Target, RNA 2',3'-cyclic phosphodiesterase from Bacillaceae: MNTHYFIGIKIPSNLATSIVEARDTTNLHETHKILPVAEDLHITLYYLGQIEQNSVDQIIQSLDQNIDWKSFDLTTNGISHFGNNLTPRVVYTALKESESLTLLQEKVTRTISNYIEVDNRKEFNAHITIAKKWASKGLLSMENFPLESTTFKVTNISLFRVSPTNTPRYEELYIMHSGGG

Starting design, a 92-residue minibinder: NEIEEKEAEIERLVEQMFVLQQQLHILQRQIDQIRANNPPGDPAAEAAIAALERILEALMAVHNPLSERYNDLVPADEAGNMSRAEKRYQRQ

Modelled complex:
């Protein structure tokens, strides 16, 4: 069984619903194959991929016991994309820069590195994916994204299990609250 | 090995798509500039735009199979992150 995992921040339900409603006013459902449902919206802190259950258990225990971080606010910052804006591979809700988020991601990665080999070549680019896998014969024509900047509090991080045949696709297996150290 | 061959193919796809995407961007700017500099409905401007749109469609016909191949090689749940090749081209 090729079960995949990642560590991430689940987007609060009210904000996730608002993001999906704004996305639904666009043509992204025509241009991209995958539009995550509201319950699946998240910020990935580290994508673990396929790893052994013992390693997952050790990582979770260490994150829960040893990582010291305090809750903090994040603010959405409109829409963006990876690469070219006419045929983007990924379209996402952007986030205003946050030192707290960067530090949390670094602590998570450092903890994970004690148990598995980590890919430090990827830079952290905090984002909330709203569309992926480009699949249009025409160029993207998207003039506005009707979502005002919204501030939300990050109080926990989670281990997610990927269930590719399900909707919602990501199961929140463990929730680790701020100050868990 | 198979992992190295897959990563090399991903890098080639990203490079090829990047070049096409730059060309698409240039064409769209040219179309936009013609529209901005000419009265609506000008026959010479509309003919020039139509010619550029035909080239744009031809480039999309080359670009989209590369994108589909990329989508096949990169797992859906990992696809939300930038690859090493994408990071290299973003920094240029």
């Amino acid at each position: 069984m090729n079960t995949h995992y990642f560590i991430g921040i689940k987007i609060p339900s009210n904000l996730a619903t608002s993001i999906v409603e704004a996305r639904d006013t666009t043509n992204l459902h025509e241009t991209h194959k995958i539009l995550p449902v509201a319950e699946d919206l998240h910020i990935t802190l580290y994508y673990l991929g396929q790893i052994e259950q013992n390693s997952v258990d050790q990582i979770i225990q260490s994150l829960d016991q040893n990582i010291d971080w305090k809750s903090f606010d994040l603010t959405t910052n409109g829409i963006s994309h990876f690469g070219n804006n006419l045929t983007p591979r990924v379209v996402y809700t952007a986030l205003k820069e946050s030192e707290s988020l960067t530090l949390l991601q670094e602590k998570v990665t450092r903890t994970i590195s004690n148990y598995i080999e980590v890919d430090n070549r990827k830079e952290f680019n905090a984002h909330i994916t709203i569309a992926k896998k480009w699949a249009s014969k025409g160029l993207l024509s998207m003039e506005n994204f009707p979502l005002e900047s919204t501030t939300f509090k990050v109080t926990n991080i989670s281990l997610f299990r990927v269930s590719p045949t399900n909707t919602p696709r990501y199961e929140e297996l463990y929730i680790m609250h701020s100050g868990g150290g | 090995n198979e992992i190295e061959e897959k990563e090399a193919e991903i890098e080639r796809l990203v490079e090829q798509m990047f070049v096409l995407q730059q060309q698409l961007h240039i064409l769209q700017r040219q179309i936009d500039q013609i529209r901005a500099n000419n009265p609506p409905g000008d026959p010479a401007a509309e003919a020039a735009i139509a010619a550029l749109e035909r080239i744009l469609e031809a480039l999309m016909a080359v670009h989209n199979p590369l994108s589909e191949r990329y989508n096949d090689l990169v797992p859906a749940d990992e696809a939300g992150n930038m690859s090493r090749a994408e990071k290299r081209y973003q920094r240029q």

The site included two target segments, Phe82 to Val90 and Lys132 to Leu139, which mixed basic, polar and hydrophobic side chains. Binder helices 1 and 2 lay against these segments, while the following loop and helix 3 also reached target Tyr47, Arg121 and Glu123. All structures and binding effects were computed, not measured, and may be mistaken. Each candidate was compared with the reference, the best design up to that point.

The p.Ile3Glu and p.Met60Leu variant, built from the starting design, was predicted to be much the stronger binder. On helix 2, Met60 had touched target Thr87, Trp134 and Leu139; Leu60 lay along target Lys137, Gly138 and Leu139. Binder Leu24 also reached target Leu139, and binder His25 gained hydrogen bonds to target Asn84 and Asn85. Branched leucine may have fitted this surface better, and position 3 made no lasting contact, but neither substitution was tested alone. This candidate became the reference.

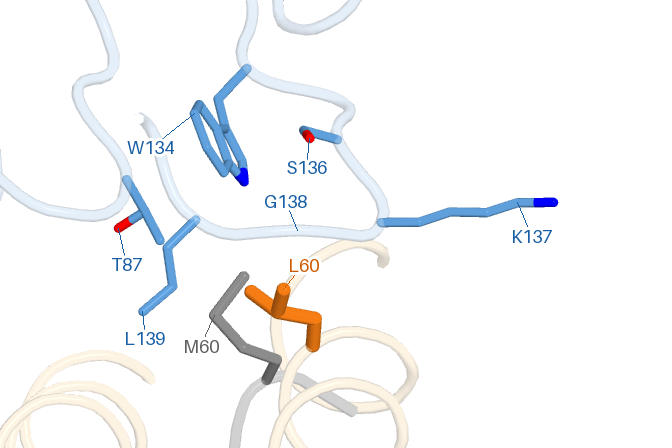
p.Met60Leu beside target Thr87, Trp134 and Lys137 to Leu139, with the old side chain gray, the new one orange and target residues blue. In every panel, a dashed line is a polar contact in that particular model; the text counts only contacts that most of the models share.

The computed outcome of p.Ala76Tyr with p.Asn81His was a loss of binding. In the binder loop, Tyr76 rested against target Tyr47, which alanine had only grazed, but His81 lost the backbone hydrogen bond to target Arg89. The added aromatic contact apparently could not compensate.

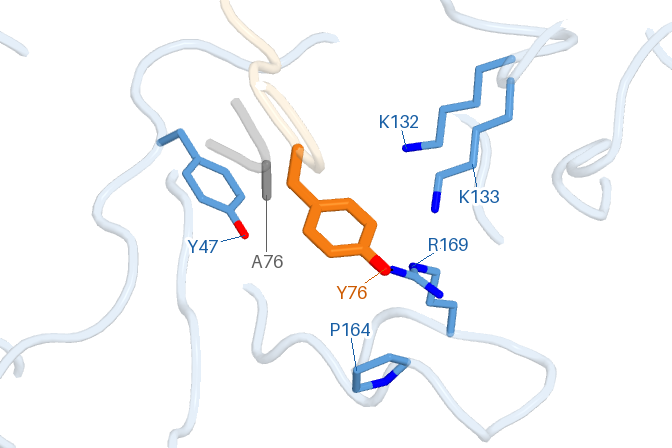
p.Ala76Tyr near target Tyr47, Lys132 and Lys133.

Modelled binding after p.Met82Phe and p.Glu86Gln was far worse than that of the reference. Binder loop residue 82 still touched target Phe82, but neutral Gln86 on helix 3 gave up the salt bridge to target Arg89, and binder Asn81 lost its bond to that arginine. A looser hold on the arginine was a plausible cause, though the stiffer ring may have contributed.

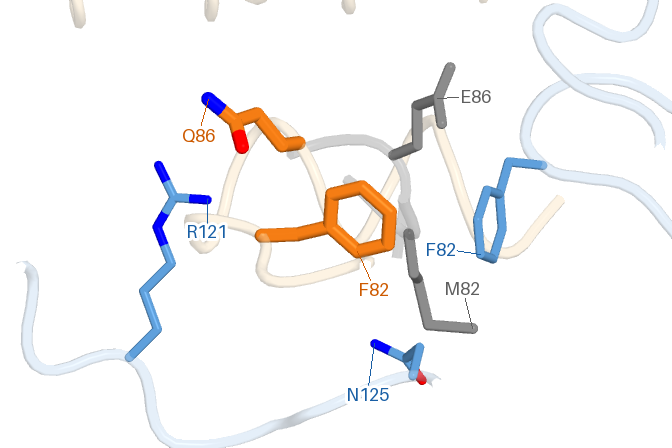
p.Met82Phe and p.Glu86Gln near target Phe82, Arg121 and Asn125, with the old binder overlaid on the new pose.

In the presence of p.Leu56Gly and p.Gly80Glu, predicted binding appeared diminished. Loop residue 80 still bonded to target His127 and added a hydrogen bond to target Thr129 and a salt bridge to target Lys132. Gly56, however, nearly lost contact with target Leu139. Removing hydrophobic cover and placing flexible glycine in helix 2 may have outweighed the polar gains.

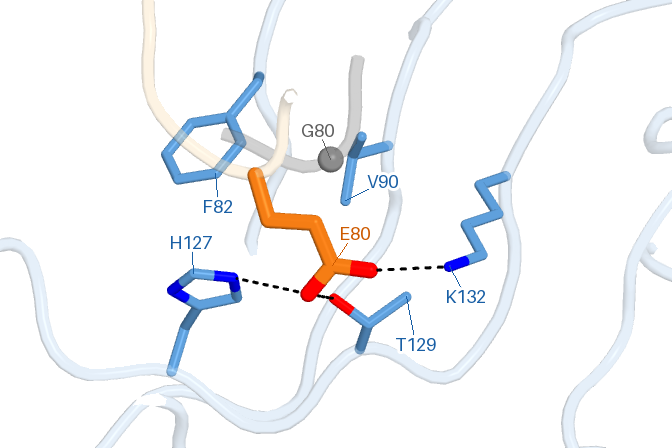
p.Gly80Glu among target His127, Thr129 and Lys132.

Relative to the reference, p.Asn71Asp with p.Asn81Gly strengthened the modelled association. On helix 2, Asn71 had only brushed target Lys133, whereas Asp71 formed a salt bridge with target Arg89. Gly81 kept the backbone bond to that arginine, and binder Asp77 paired with target Lys132. Added negative charge probably suited this basic patch, and glycine may have eased the loop's fit. Both substitutions were carried forward.

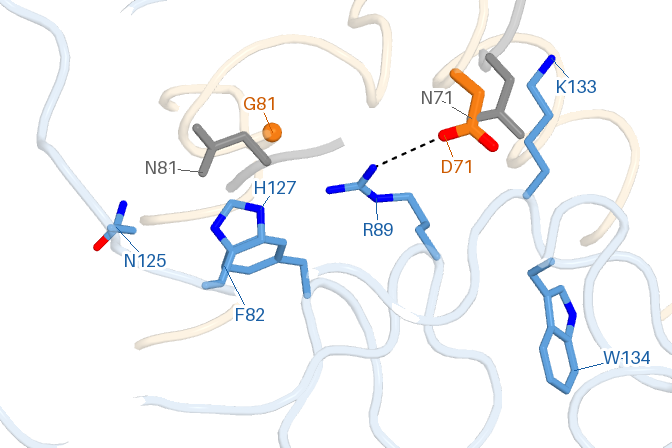
p.Asn71Asp and p.Asn81Gly around target Phe82, Arg89 and Lys133.

If p.Leu60Tyr was made, the binder was expected to bind worse. Tyrosine hydrogen-bonded to the backbone of target Leu86 and leaned on target Thr87 and Trp134, leaving target Gly138 and Leu139. Binder Leu24 and Leu56 also lost target Leu139, suggesting that the large ring broke up a hydrophobic cluster.

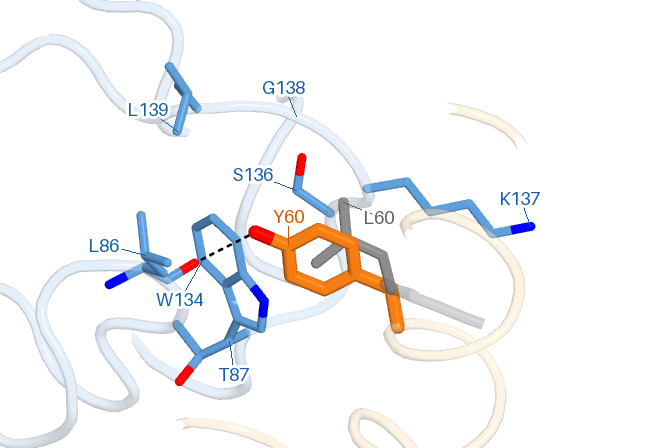
p.Leu60Tyr with target Leu86, Thr87, Trp134 and Leu139.

The p.Lys87Ile variant was predicted to bind neither more strongly nor more weakly than the reference. Lys87 on helix 3 had only skimmed target Glu123, and isoleucine found no steady partner, so there seemed little to lose. The reference kept lysine.

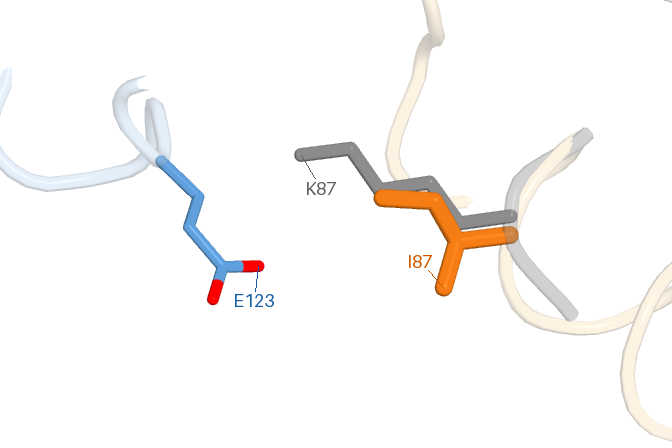
p.Lys87Ile near target Glu123.

The modelled outcome of p.Leu24Tyr was a large loss of binding. Leu24 on helix 1 had rested against target Leu139. The tyrosine variant could not be placed reliably, so crowding of that cluster remained only a guess.

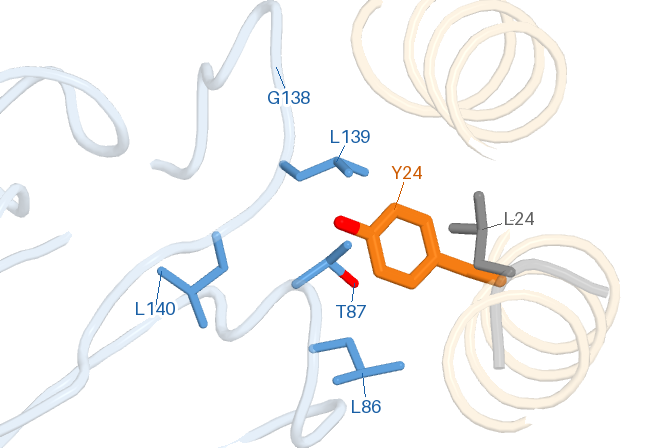
p.Leu24Tyr with target Leu86, Thr87 and Leu139.

Computed binding after p.Gln21Val and p.Glu57Trp was far below that of the reference. Position 21 on helix 1 still touched target Asn84, and position 57 on helix 2 still grazed target Lys137, so local contacts explained little. Elsewhere, the loop gained backbone bonds, while binder His25 lost its bond to target Asn84 and binder Gly81 its bond to target Arg89. Neither substitution could be singled out.

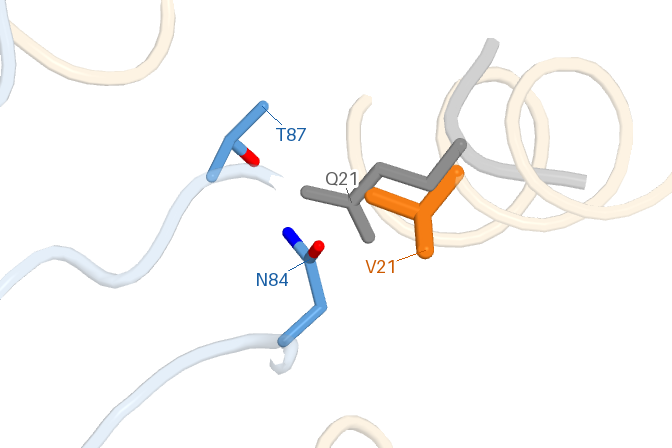
p.Gln21Val beside target Asn84 and Thr87.

With p.Leu56Ile present, predicted binding appeared enhanced. Both side chains sat against target Leu139, so the contacts did not explain the gain. Isoleucine branches closer to the backbone and may have fitted that leucine more snugly. This candidate became the reference.

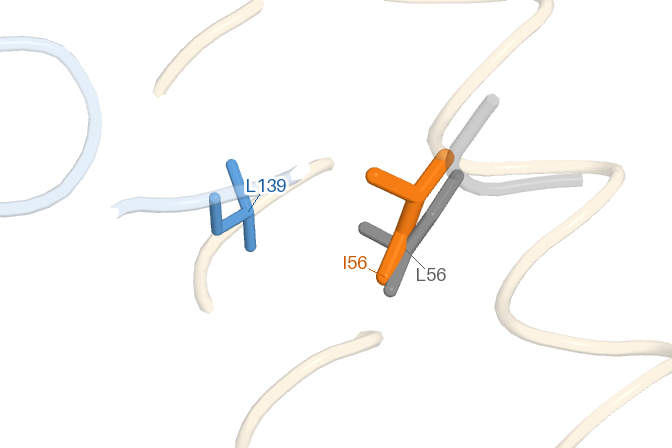
p.Leu56Ile beside target Leu139.

Relative to that reference, p.Asn64Phe with p.Glu86Asp greatly weakened the computed association. Asn64 on helix 2 had hydrogen-bonded to target Trp134 and the backbone of target Ser136; phenylalanine merely lay against that stretch. Asp86 kept the salt bridge to target Arg89, but the pose shifted and binder His25 lost its contacts. The missing amide was a likely cause, although the shorter acid could also have mattered.

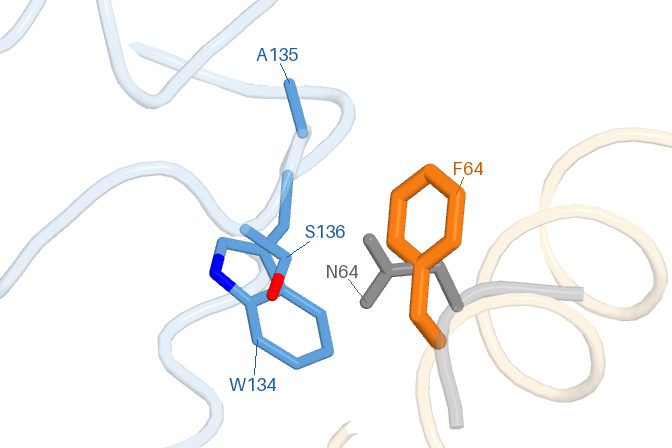
p.Asn64Phe with target Trp134, Ala135 and Ser136.

If p.Leu60Gln and p.Asp77Thr were made, the binder was expected to bind less well. Polar Gln60 bonded to the backbone of target Gly138 but left target Leu139, and Thr77 in the loop lost the salt bridge to target Lys132. Either the hydrophobic or the ionic loss could have been responsible.

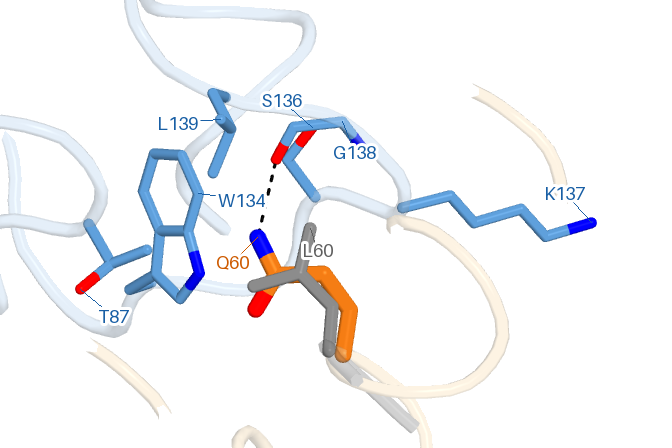
p.Leu60Gln beside target Lys137, Gly138 and Leu139.

The p.His25Asn and p.Gln28Trp variant was predicted to be a weaker binder than the reference. On helix 1, Asn25 lost the hydrogen bonds to target Asn84 and Asn85 and scarcely reached target Leu86. Trp28 kept glutamine's contact with target Leu139 and added target Leu86. Reduced packing at position 25 or excess bulk at 28 may have been the cost.

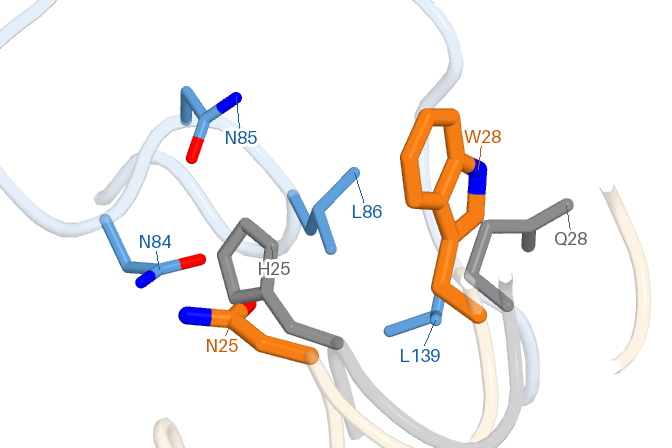
p.His25Asn and p.Gln28Trp with target Asn84, Asn85, Leu86 and Leu139.

The computed outcome of p.His25Val with p.Gly81Trp was a loss of binding. Val25 stayed against target Leu86 without histidine's hydrogen bonds. Trp81 touched target Arg121 but lost the backbone bond to target Arg89, as His81 had, suggesting that rings suited this loop position poorly.

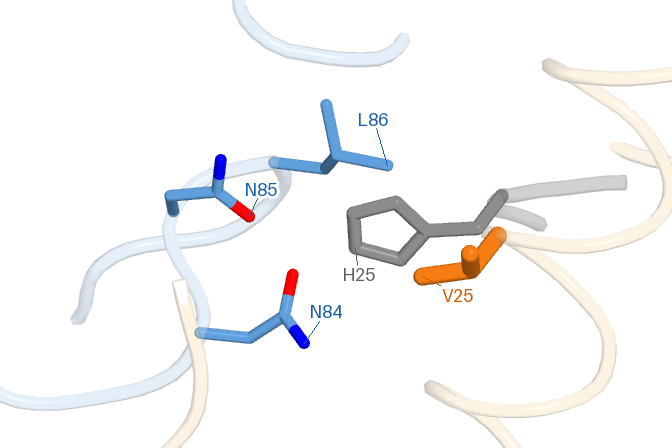
p.His25Val beside target Asn84, Asn85 and Leu86.

Modelled binding after p.Asn64Glu was far worse than that of the reference. Glutamate formed a salt bridge with target Lys33 in place of the hydrogen bonds to target Trp134 and Ser136. Binder His25 also lost its bond to target Asn85, and binder His63 its packing against target Thr87. This lone substitution suggested that the short amide helped seat both helices.

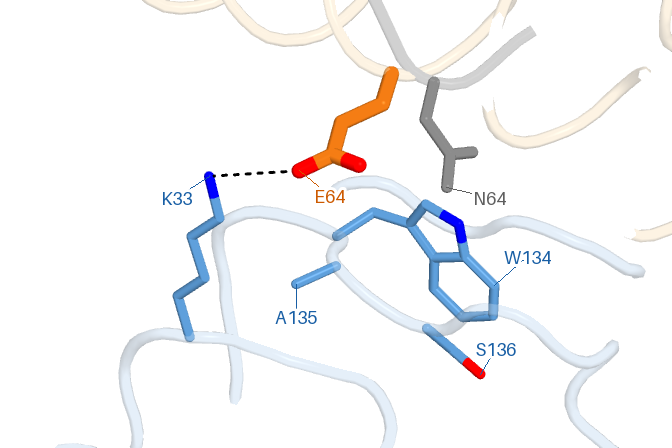
p.Asn64Glu with target Lys33, Trp134 and Ser136.

In the presence of p.His25Gln and p.Ala76Asn, predicted binding appeared essentially unaffected. Gln25 kept contact with target Leu86 but lost the hydrogen bonds to target Asn84 and Asn85, while position 76 gave up only a faint touch on target Val90. Those bonds therefore seemed dispensable, pointing to other causes for the earlier losses involving position 25. Neither substitution was kept.

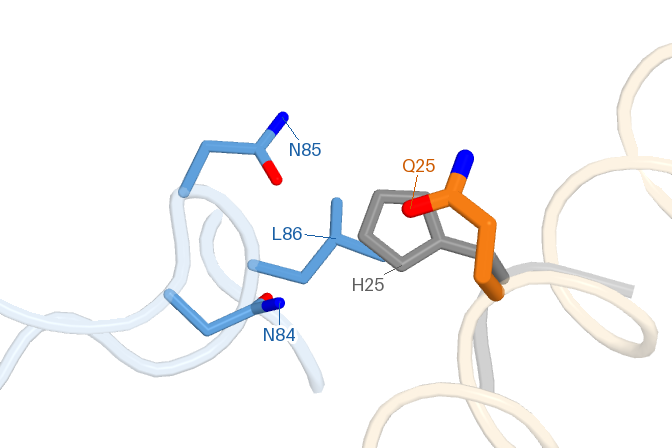
p.His25Gln beside target Asn84, Asn85 and Leu86.

Relative to the reference, p.Asn64Met with p.Glu78Leu sharply weakened the modelled association. Leu78 in the loop touched target Tyr47 as glutamate had. Met64 lay on target Ala135 and Ser136 without asparagine's hydrogen bonds. That loss, shared by every replacement at position 64, was the likelier explanation.

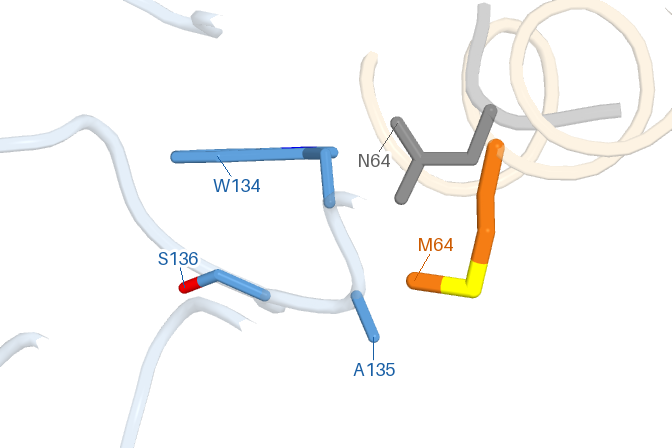
p.Asn64Met with target Trp134, Ala135 and Ser136.

The best design overall carried p.Ile3Glu, p.Leu56Ile, p.Met60Leu, p.Asn71Asp and p.Asn81Gly. It was predicted to bind far better than the starting design, and its interface was modelled with confidence.

Final sequence: NEEEEKEAEIERLVEQMFVLQQQLHILQRQIDQIRANNPPGDPAAEAAIAALERIIEALLAVHNPLSERYDDLVPADEAGGMSRAEKRYQRQ

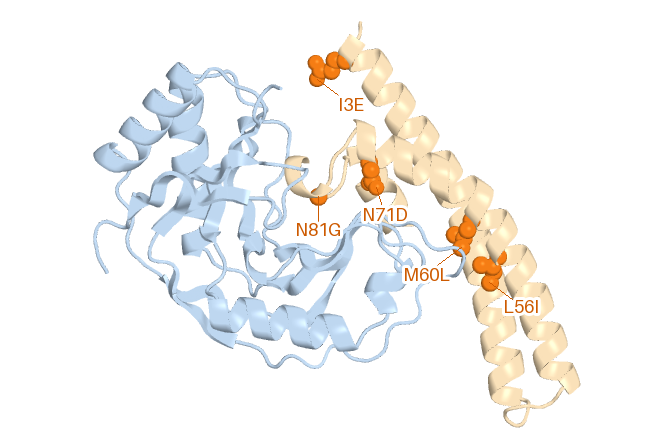
The final complex, with the target pale blue, the binder pale orange and side chains that differ from the start as orange spheres.

The predictions favored aliphatic side chains around target Leu139, supplied by binder Leu24, Ile56 and Leu60. They also favored the short amide of binder Asn64, bonded to target Trp134 and Ser136. The target's basic residues were best met by acids, with binder Asp71 and Glu86 on target Arg89 and binder Asp77 on target Lys132, while binder Gly81 preserved a backbone bond to the arginine. Binder position 25 accepted histidine or glutamine against target Leu86, and position 87 tolerated losing its charge.

The predictions disfavored tyrosine at binder position 24 or 60 and every replacement tried at 64. With less certainty, because the substitutions came in pairs, they also disfavored glycine at 56, glutamine at 60, rings at 81 and neutral residues at 77 or 86. New contacts generally did not make up for losing the hydrophobic cluster or the hydrogen bonds of binder Asn64.